# Mutating a nanobody against a YdhG-like domain protein

The starting design was a nanobody (VHH) modelled against a YdhG-like domain-containing protein from Gammaproteobacteria.

Target sequence: MDFSTSDKVNDFLSDIQSISSEQFDMVIAIRDIFLKANEELVEGIKYDGLVFNVSNILVGGIYTYKEHISIEFSNGANFIDTDSVLEGSGKKRRHLKIYESDDISQKNIAYFVNQAVNN

Starting nanobody: EVQLLESGGGEVQPGGSLRLSCAASGFTLSSYIMHWYRQAPGKQREWVSTIFSDGSTRYASSVKGRFTISRDNAKNTLYLQMSSLRAEDTAVYYCAKNETPEPYIVGAKYWGQGTLVTVKP

Predicted starting complex, target first:
Amino acid sequence: MDFSTSDKVNDFLSDIQSISSEQFDMVIAIRDIFLKANEELVEGIKYDGLVFNVSNILVGGIYTYKEHISIEFSNGANFIDTDSVLEGSGKKRRHLKIYESDDISQKNIAYFVNQAVNN
Amino acid sequence: EVQLLESGGGEVQPGGSLRLSCAASGFTLSSYIMHWYRQAPGKQREWVSTIFSDGSTRYASSVKGRFTISRDNAKNTLYLQMSSLRAEDTAVYYCAKNETPEPYIVGAKYWGQGTLVTVKP
């Protein structure tokens, strides 16, 4: 099954589908949010996760832990985050934890993804 | 540096059992998520089983109840105990290591050369 022009992305997604169909569905939904937000995104595999670059700059990624998915934002510290929902204490990186499909809409992922890929 | 060496493959009758081993060097096996994959001739690689750093395990539905993944941290060795083998289990079996020690469910990057399991008709 070919999801991407990248063989590495296809292998990554196929492996998730085999190991956890629930996480696969969530990863696909989050990936679609990223790709829809900016047509210039280039997806790839780095550090065991699905990552997204704009103009060769890493803007975010999706990492599948055993019990949750982490959406990583390379420059998330600079995002508008009025309700302080982003997690992380580093200088630039922030993340969101996604435990179930409902979290995708309830945590307003598209709002933060748009800041990651259009700024 | 990172090396994975599979062994224990061979020919077996249907219903038989085999134990595969994967000797690891260049890293501490228990610090990483480890996998078994298999590839039958002319088919795509298929995930078989995973053992997480905390020792918990997952299995493909096609092998659940028949295969057991385990490890011996003192020997730095991963195992796959296969029982109730069927013709469709015939494949080259590979062990694989994630790139990083992070507890991600996927990320197999380093692979052994494989060991052939043949289940005779």

All structures and binding outcomes here were predicted computationally, not measured. Residues are numbered sequentially along each chain, without an antibody scheme.

The nanobody's CDR3 lay across the site. Its T100 hydrogen-bonded to target D48, Y104 rested against target D48 and Y63 through Y65, I105 paired backbones with target T64, and V106 met the helical target residues F12, D15 and I16. In CDR2, F52, D54, S56 and R58 gathered around target K66. Framework residues Y37 and R45 engaged target D15, while W47 leaned on target S18 and I19.

Each design was compared with the parent sequence, meaning the best one up to that point.

## Design 1: E102V and G107D

With E102V and G107D in CDR3, the design scored far below the parent sequence and was dropped. E102 had grazed target Y65, and G107 target D48. No reliable pose emerged, but an aspartate near D48 may have brought crowding and charge repulsion.

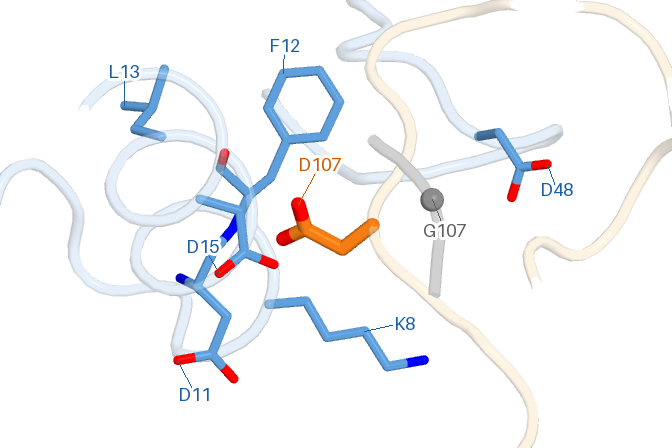
G107D laid onto the parent's pose near target F12, D15 and D48, with the old side chain gray, the new one orange and target residues blue. Only one of the repeated predictions is pictured each time, with dashes for its possible hydrogen bonds; some don't hold up in repeat predictions, and the text doesn't count them.

## Design 2: P103N and V106A

The CDR3 pair P103N and V106A scored above the parent sequence and replaced it. P103 had rested on target Y65, whereas N103 formed a backbone hydrogen bond with target K66, plausibly using the amide hydrogen that proline lacks. The smaller A106 kept target F12 and I16 but let go of D15. Y104 also gained a hydrogen bond to target Y65, and I105 reached target Q23. Neither mutation could be credited alone.

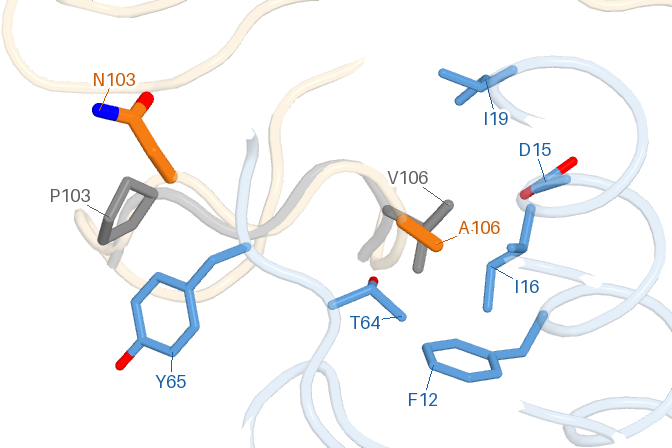
P103N and V106A with target F12, D15, I16 and Y65.

## Design 3: S31T

S31T in CDR1 scored level with the parent sequence and was not kept. Neither serine nor threonine made lasting contact with the target, so the added methyl group apparently had nothing to act on.

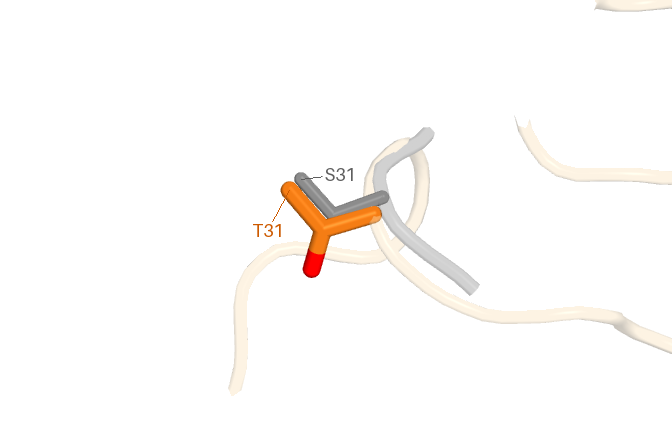
S31T, with no target residue near enough to draw.

## Design 4: G107D

On its own, G107D scored far below the parent sequence, so glycine stayed. G107 had brushed target F12 and D48, and the mutant could not be placed with confidence. Having no side chain, glycine probably allowed a close approach to this partly acidic surface that aspartate prevented.

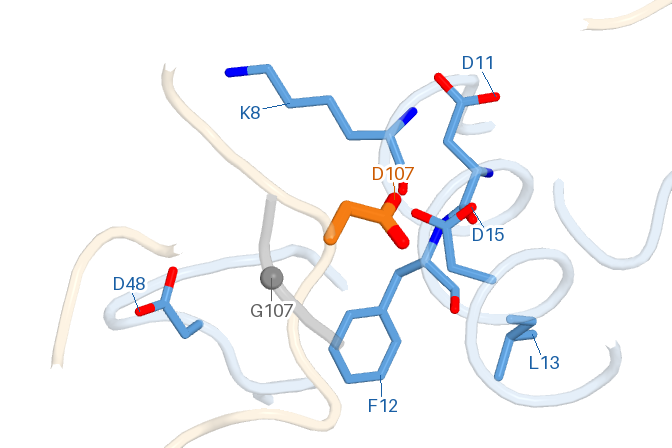
G107D overlaid on the parent's pose beside target D11, F12, D15 and D48.

## Design 5: I33V and E102P

Combining I33V in CDR1 with E102P in CDR3 gave a design that scored above the parent sequence, and both were carried forward. Position 33 still had no steady target contact, and P102 only skimmed target Y65, as glutamate had. N103 settled against target K66, while Y104 lost its hydrogen bond to target Y65. Proline may have stiffened the loop, though its effect was not isolated.

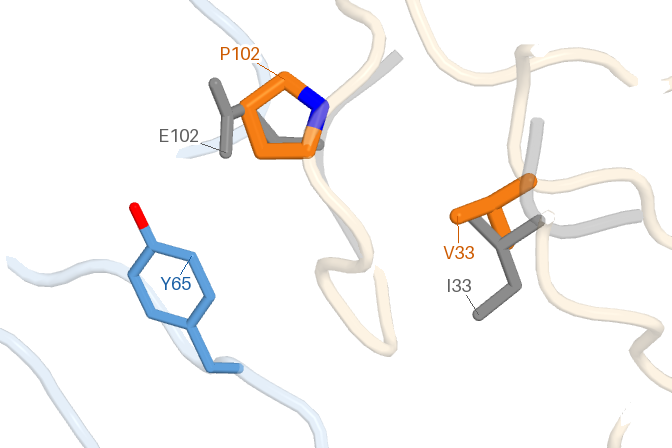
I33V and E102P with target Y65.

## Design 6: F52Y

The CDR2 mutation F52Y scored far below the parent sequence and was discarded. Both rings lay against target K66, but R58 moved its hydrogen bond from the target backbone at K66 to that at I19. Packing of T100 on target Y47 and N103 on target K66 disappeared, while the backbones of A106 and A108 bonded to target T64 and D48, respectively. The extra hydroxyl seemed to have shifted the wider interface.

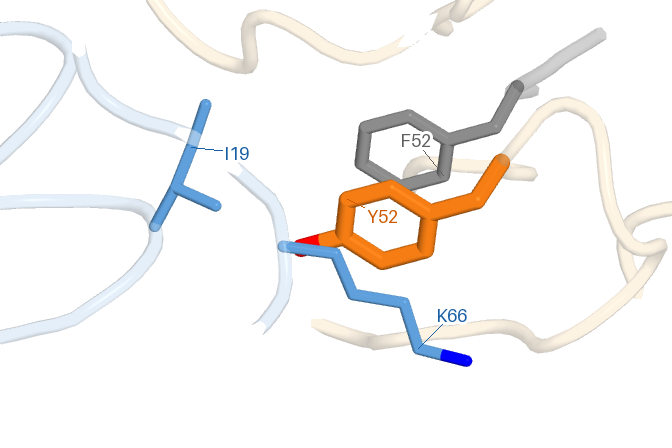
F52Y beside target I19 and K66.

## Design 7: F52A and I105M

F52A in CDR2 with I105M in CDR3 scored far below the parent sequence, which was retained. There was no dependable pose to inspect. Alanine removed the ring that had supported target K66, and flexible methionine replaced a branched side chain fitted against target I19, Q23 and T64. Either change could have been responsible.

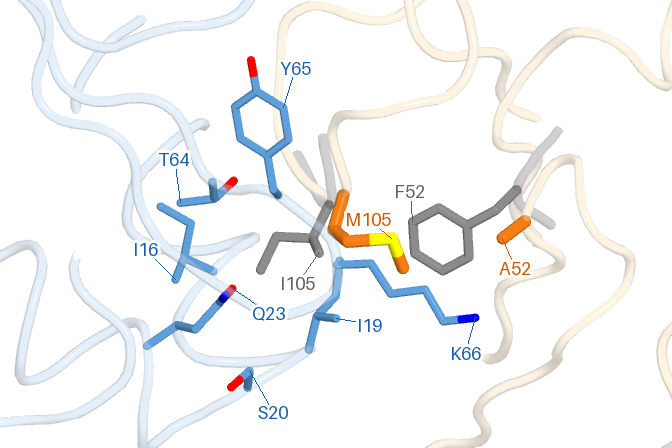
F52A and I105M among target I19, Q23, T64 and K66.

## Design 8: N98Y and T100M

Together, the CDR3 mutations N98Y and T100M scored far below the parent sequence and were set aside. M100 still lay against target Y47 and kept its backbone bond to target D48, but lacked the hydroxyl that had bonded to that aspartate. Y98 made only glancing contact with target I19 and D48. New interactions, including a salt bridge from K109 to target D15, evidently did not compensate.

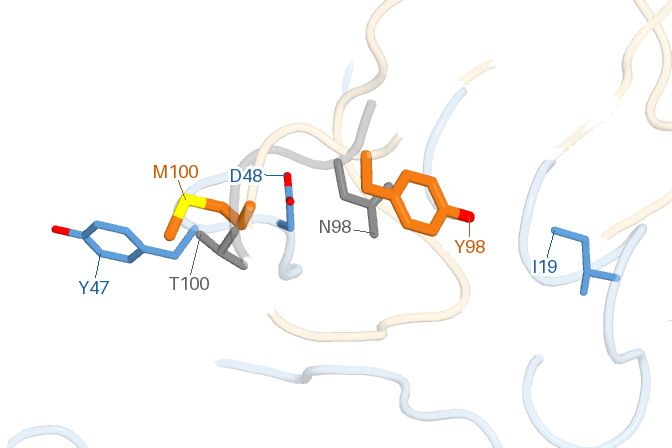
N98Y and T100M with target I19, Y47 and D48.

## Design 9: N98H and A106Q

A design carrying N98H and A106Q in CDR3 scored far below the parent sequence and went no further. Its placement was uncertain. A106 had sat against the hydrophobic target residues F12 and I16, where a longer, polar glutamine may have fitted poorly, although histidine near target D48 could also have contributed.

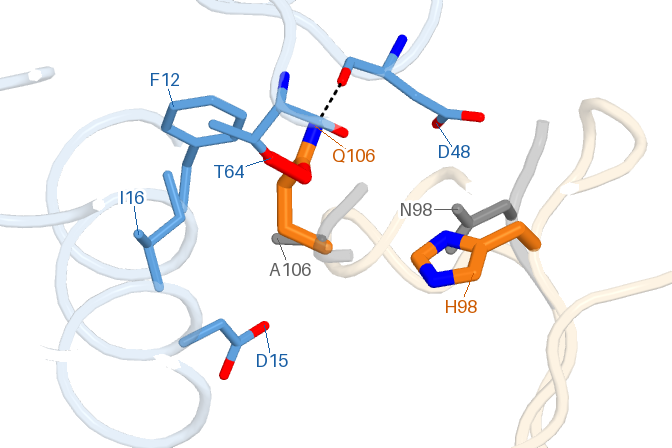
N98H and A106Q near target F12, I16 and D48.

## Design 10: P101T

P101T in CDR3 scored above the parent sequence and became the new parent. Neither residue touched the target consistently, so direct contacts did not explain the gain. Releasing proline's backbone constraint may have helped neighbouring residues settle.

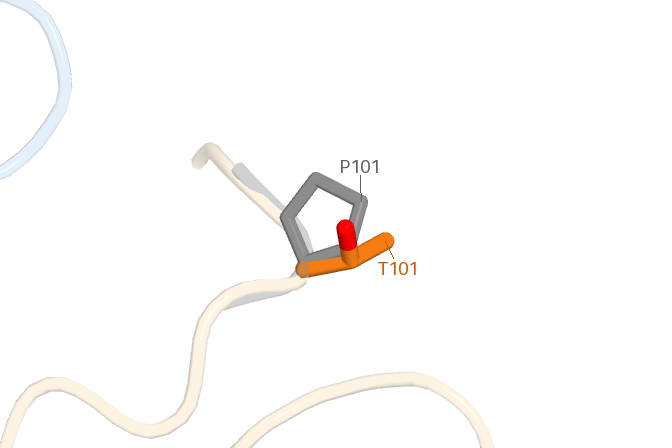
P101T, with no target residue within drawing range.

## Design 11: T50N and Y104R

Pairing T50N in CDR2 with Y104R in CDR3 scored below the parent sequence, and neither was adopted. N50 just reached target I19. R104 hydrogen-bonded to target Y65 and the backbone of target Y47, but lost tyrosine's packing against target T64. T100 and N103 also lost packing on target D48 and K66, respectively. The new polar bonds may have been a poor trade for the ring.

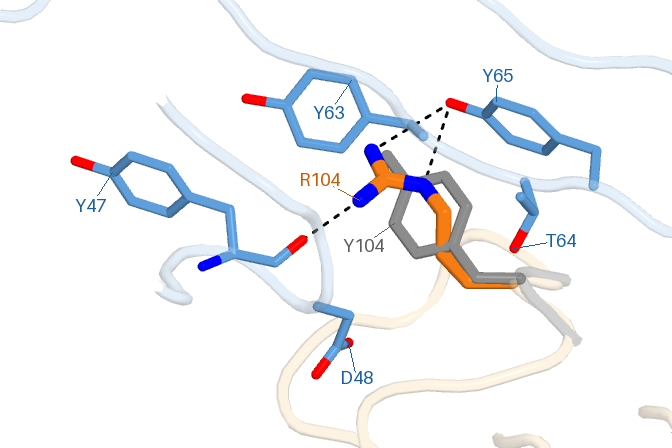
Y104R with target Y47, D48, Y63, T64 and Y65.

## Design 12: N103E and G107M

N103E and G107M, both in CDR3, scored far below the parent sequence and were rejected. E103 exchanged packing on target K66 for a backbone hydrogen bond, and M107 pressed against target F12, I45 and D48. These contacts did not account for the drop. Losing glycine may have strained the loop, or the added negative charge may have been unfavorable.

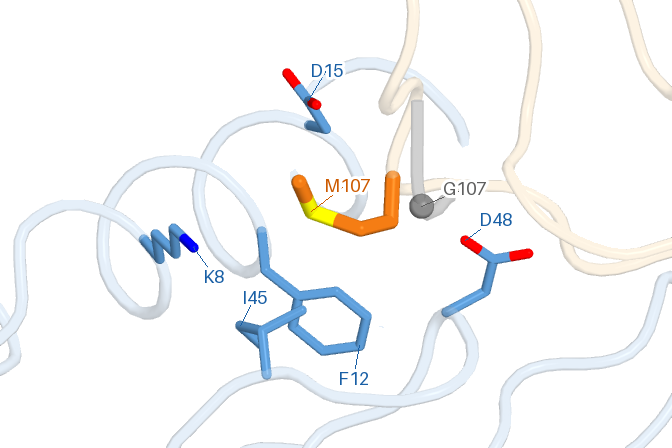
G107M beside target F12, I45 and D48.

## Design 13: D54Y and G107Y

Introducing D54Y in CDR2 and G107Y in CDR3 left the design scoring far below the parent sequence, which stood. No convincing complex was predicted. D54Y removed the charge that had paired with target K66, while G107Y put a bulky ring where glycine had approached target F12 and D48.

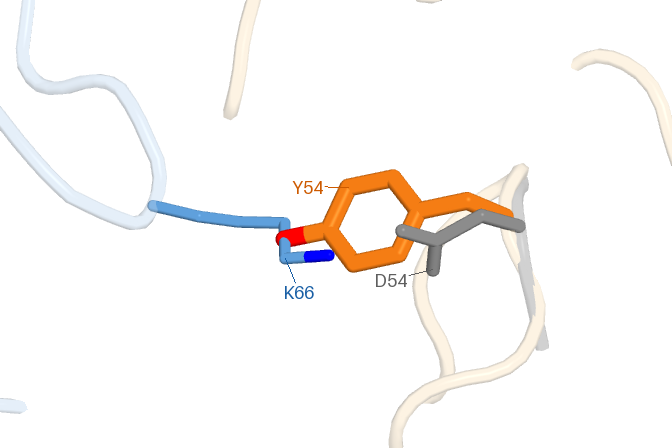
D54Y superimposed on the parent's pose next to target K66.

## Design 14: T100G and Y104L

The CDR3 combination T100G and Y104L scored below the parent sequence and was not pursued. G100 kept the backbone bond to target D48 but gave up threonine's side-chain hydrogen bond and its packing on target Y47 and D48. L104 touched the same target residues as tyrosine, perhaps less snugly. New hydrogen bonds from N98 and E99 to target D48 did not make up the difference.

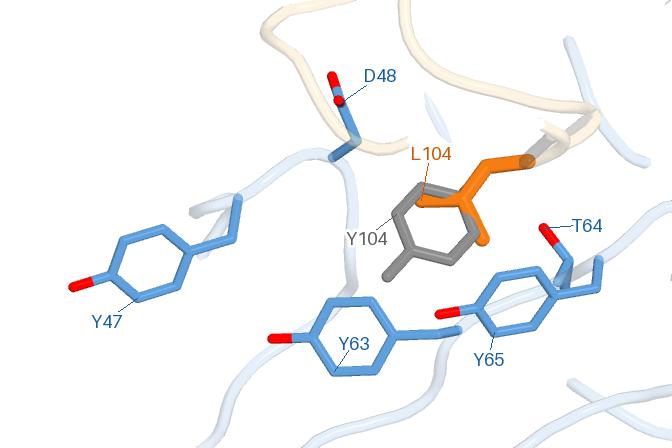
Y104L among target D48, Y63, T64 and Y65.

## Design 15: S56R and N98S

S56R in CDR2 and N98S in CDR3 scored far below the parent sequence, leaving it in place. S56 had hydrogen-bonded to target K66, and N98 had rested on target D48. Without a trustworthy pose the cause remained open, but a large, positive arginine beside that lysine was a plausible source of repulsion.

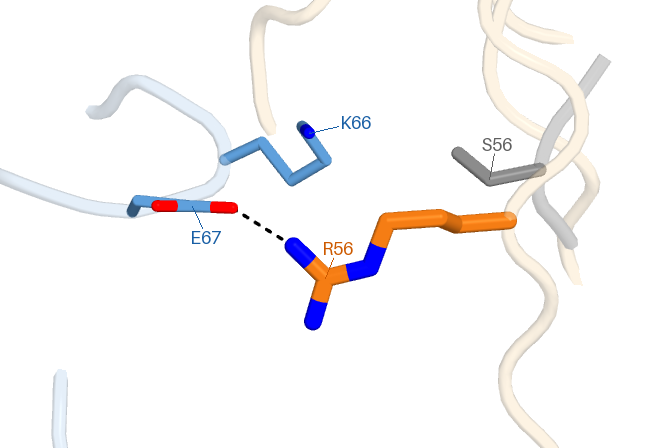
S56R near target K66 and E67.

## Design 16: Y104S

The single CDR3 mutation Y104S scored below the parent sequence, and tyrosine was kept. Serine no longer reached target Y63 and only grazed target D48, T64 and Y65. The loop also rearranged, with T101 taking over E99's hydrogen bonds to target Y47 and D48. This suggested that the ring both covered the target surface and helped position CDR3.

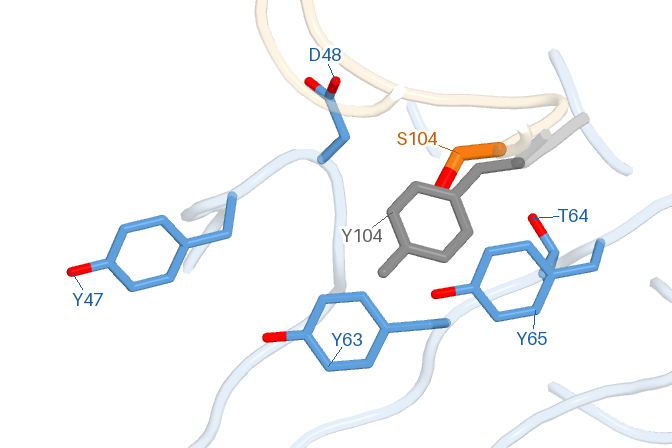
Y104S with target Y47, D48, Y63, T64 and Y65.

## Design 17: P102M

With P102M in CDR3, the design scored about even with the parent sequence, so proline remained. Methionine turned a light touch on target Y65 into fuller packing, while N103 lost its packing against target K66. These effects may have cancelled.

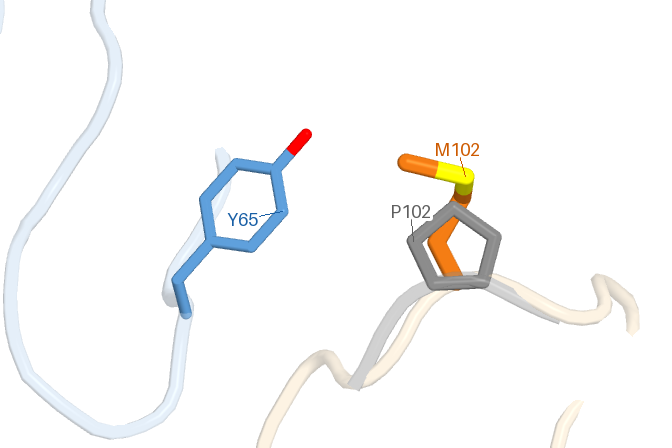
P102M beside target Y65.

## Design 18: S56D and Y104I

S56D in CDR2 plus Y104I in CDR3 scored below the parent sequence and was not taken up. D56 replaced serine's hydrogen bond to target K66 with a salt bridge, and I104 kept tyrosine's packing partners. The contacts offered no clear explanation, although a branched side chain may have matched this surface less well than a flat ring.

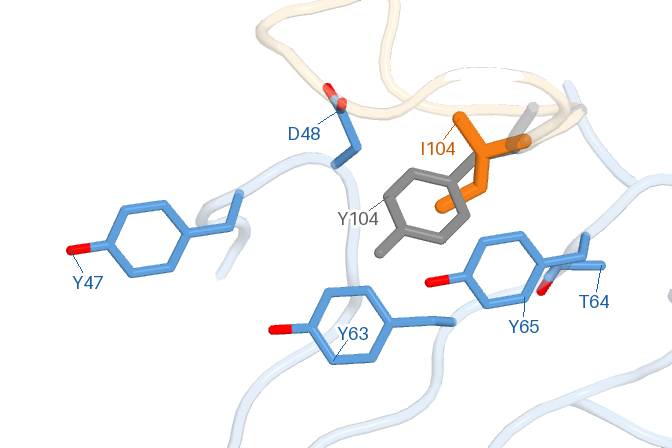
Y104I against target D48, Y63, T64 and Y65.

## The combined design: I33V, P101T, E102P, P103N and V106A

Design 10 was the best overall. It scored far above the starting design, and its interface was predicted with confidence.

Final nanobody: EVQLLESGGGEVQPGGSLRLSCAASGFTLSSYVMHWYRQAPGKQREWVSTIFSDGSTRYASSVKGRFTISRDNAKNTLYLQMSSLRAEDTAVYYCAKNETTPNYIAGAKYWGQGTLVTVKP

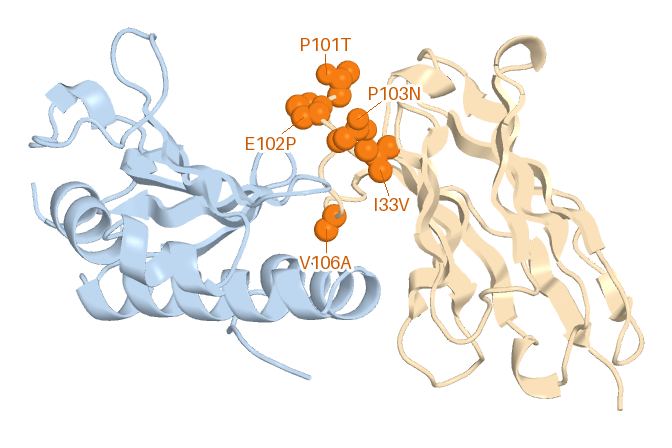
The whole final complex, with the target pale blue, the binder pale orange and side chains that differ from the start as orange spheres.

## What this target wants from a binder

The predictions favored a binder that surrounded target K66 with a phenyl ring at 52, an acid at 54, a small hydrogen-bonding residue at 56 and R58 reaching the lysine's backbone. Framework Y37, R45 and W47 held the target helix around D11, D15, S18 and I19, though they were never varied.

In CDR3, the favored arrangement had a threonine hydroxyl at 100 for target D48, tyrosine at 104 across target Y63 through Y65, and isoleucine at 105 pairing backbones with target T64. A small hydrophobic residue at 106 faced target F12 and I16, followed by glycine at 107. Every gain involved adding or removing a proline within positions 101 to 103, which hinted that loop shape mattered, although only P101T was tested alone.

The clearest things to avoid for predicted binding were tyrosine at 52, aspartate at 107 and serine at 104. Paired mutations also argued, less directly, against bulk at 107, non-aromatic residues at 104, arginine at 56, and replacing N98 or T100. Additional contacts alone were no assurance of stronger predicted binding.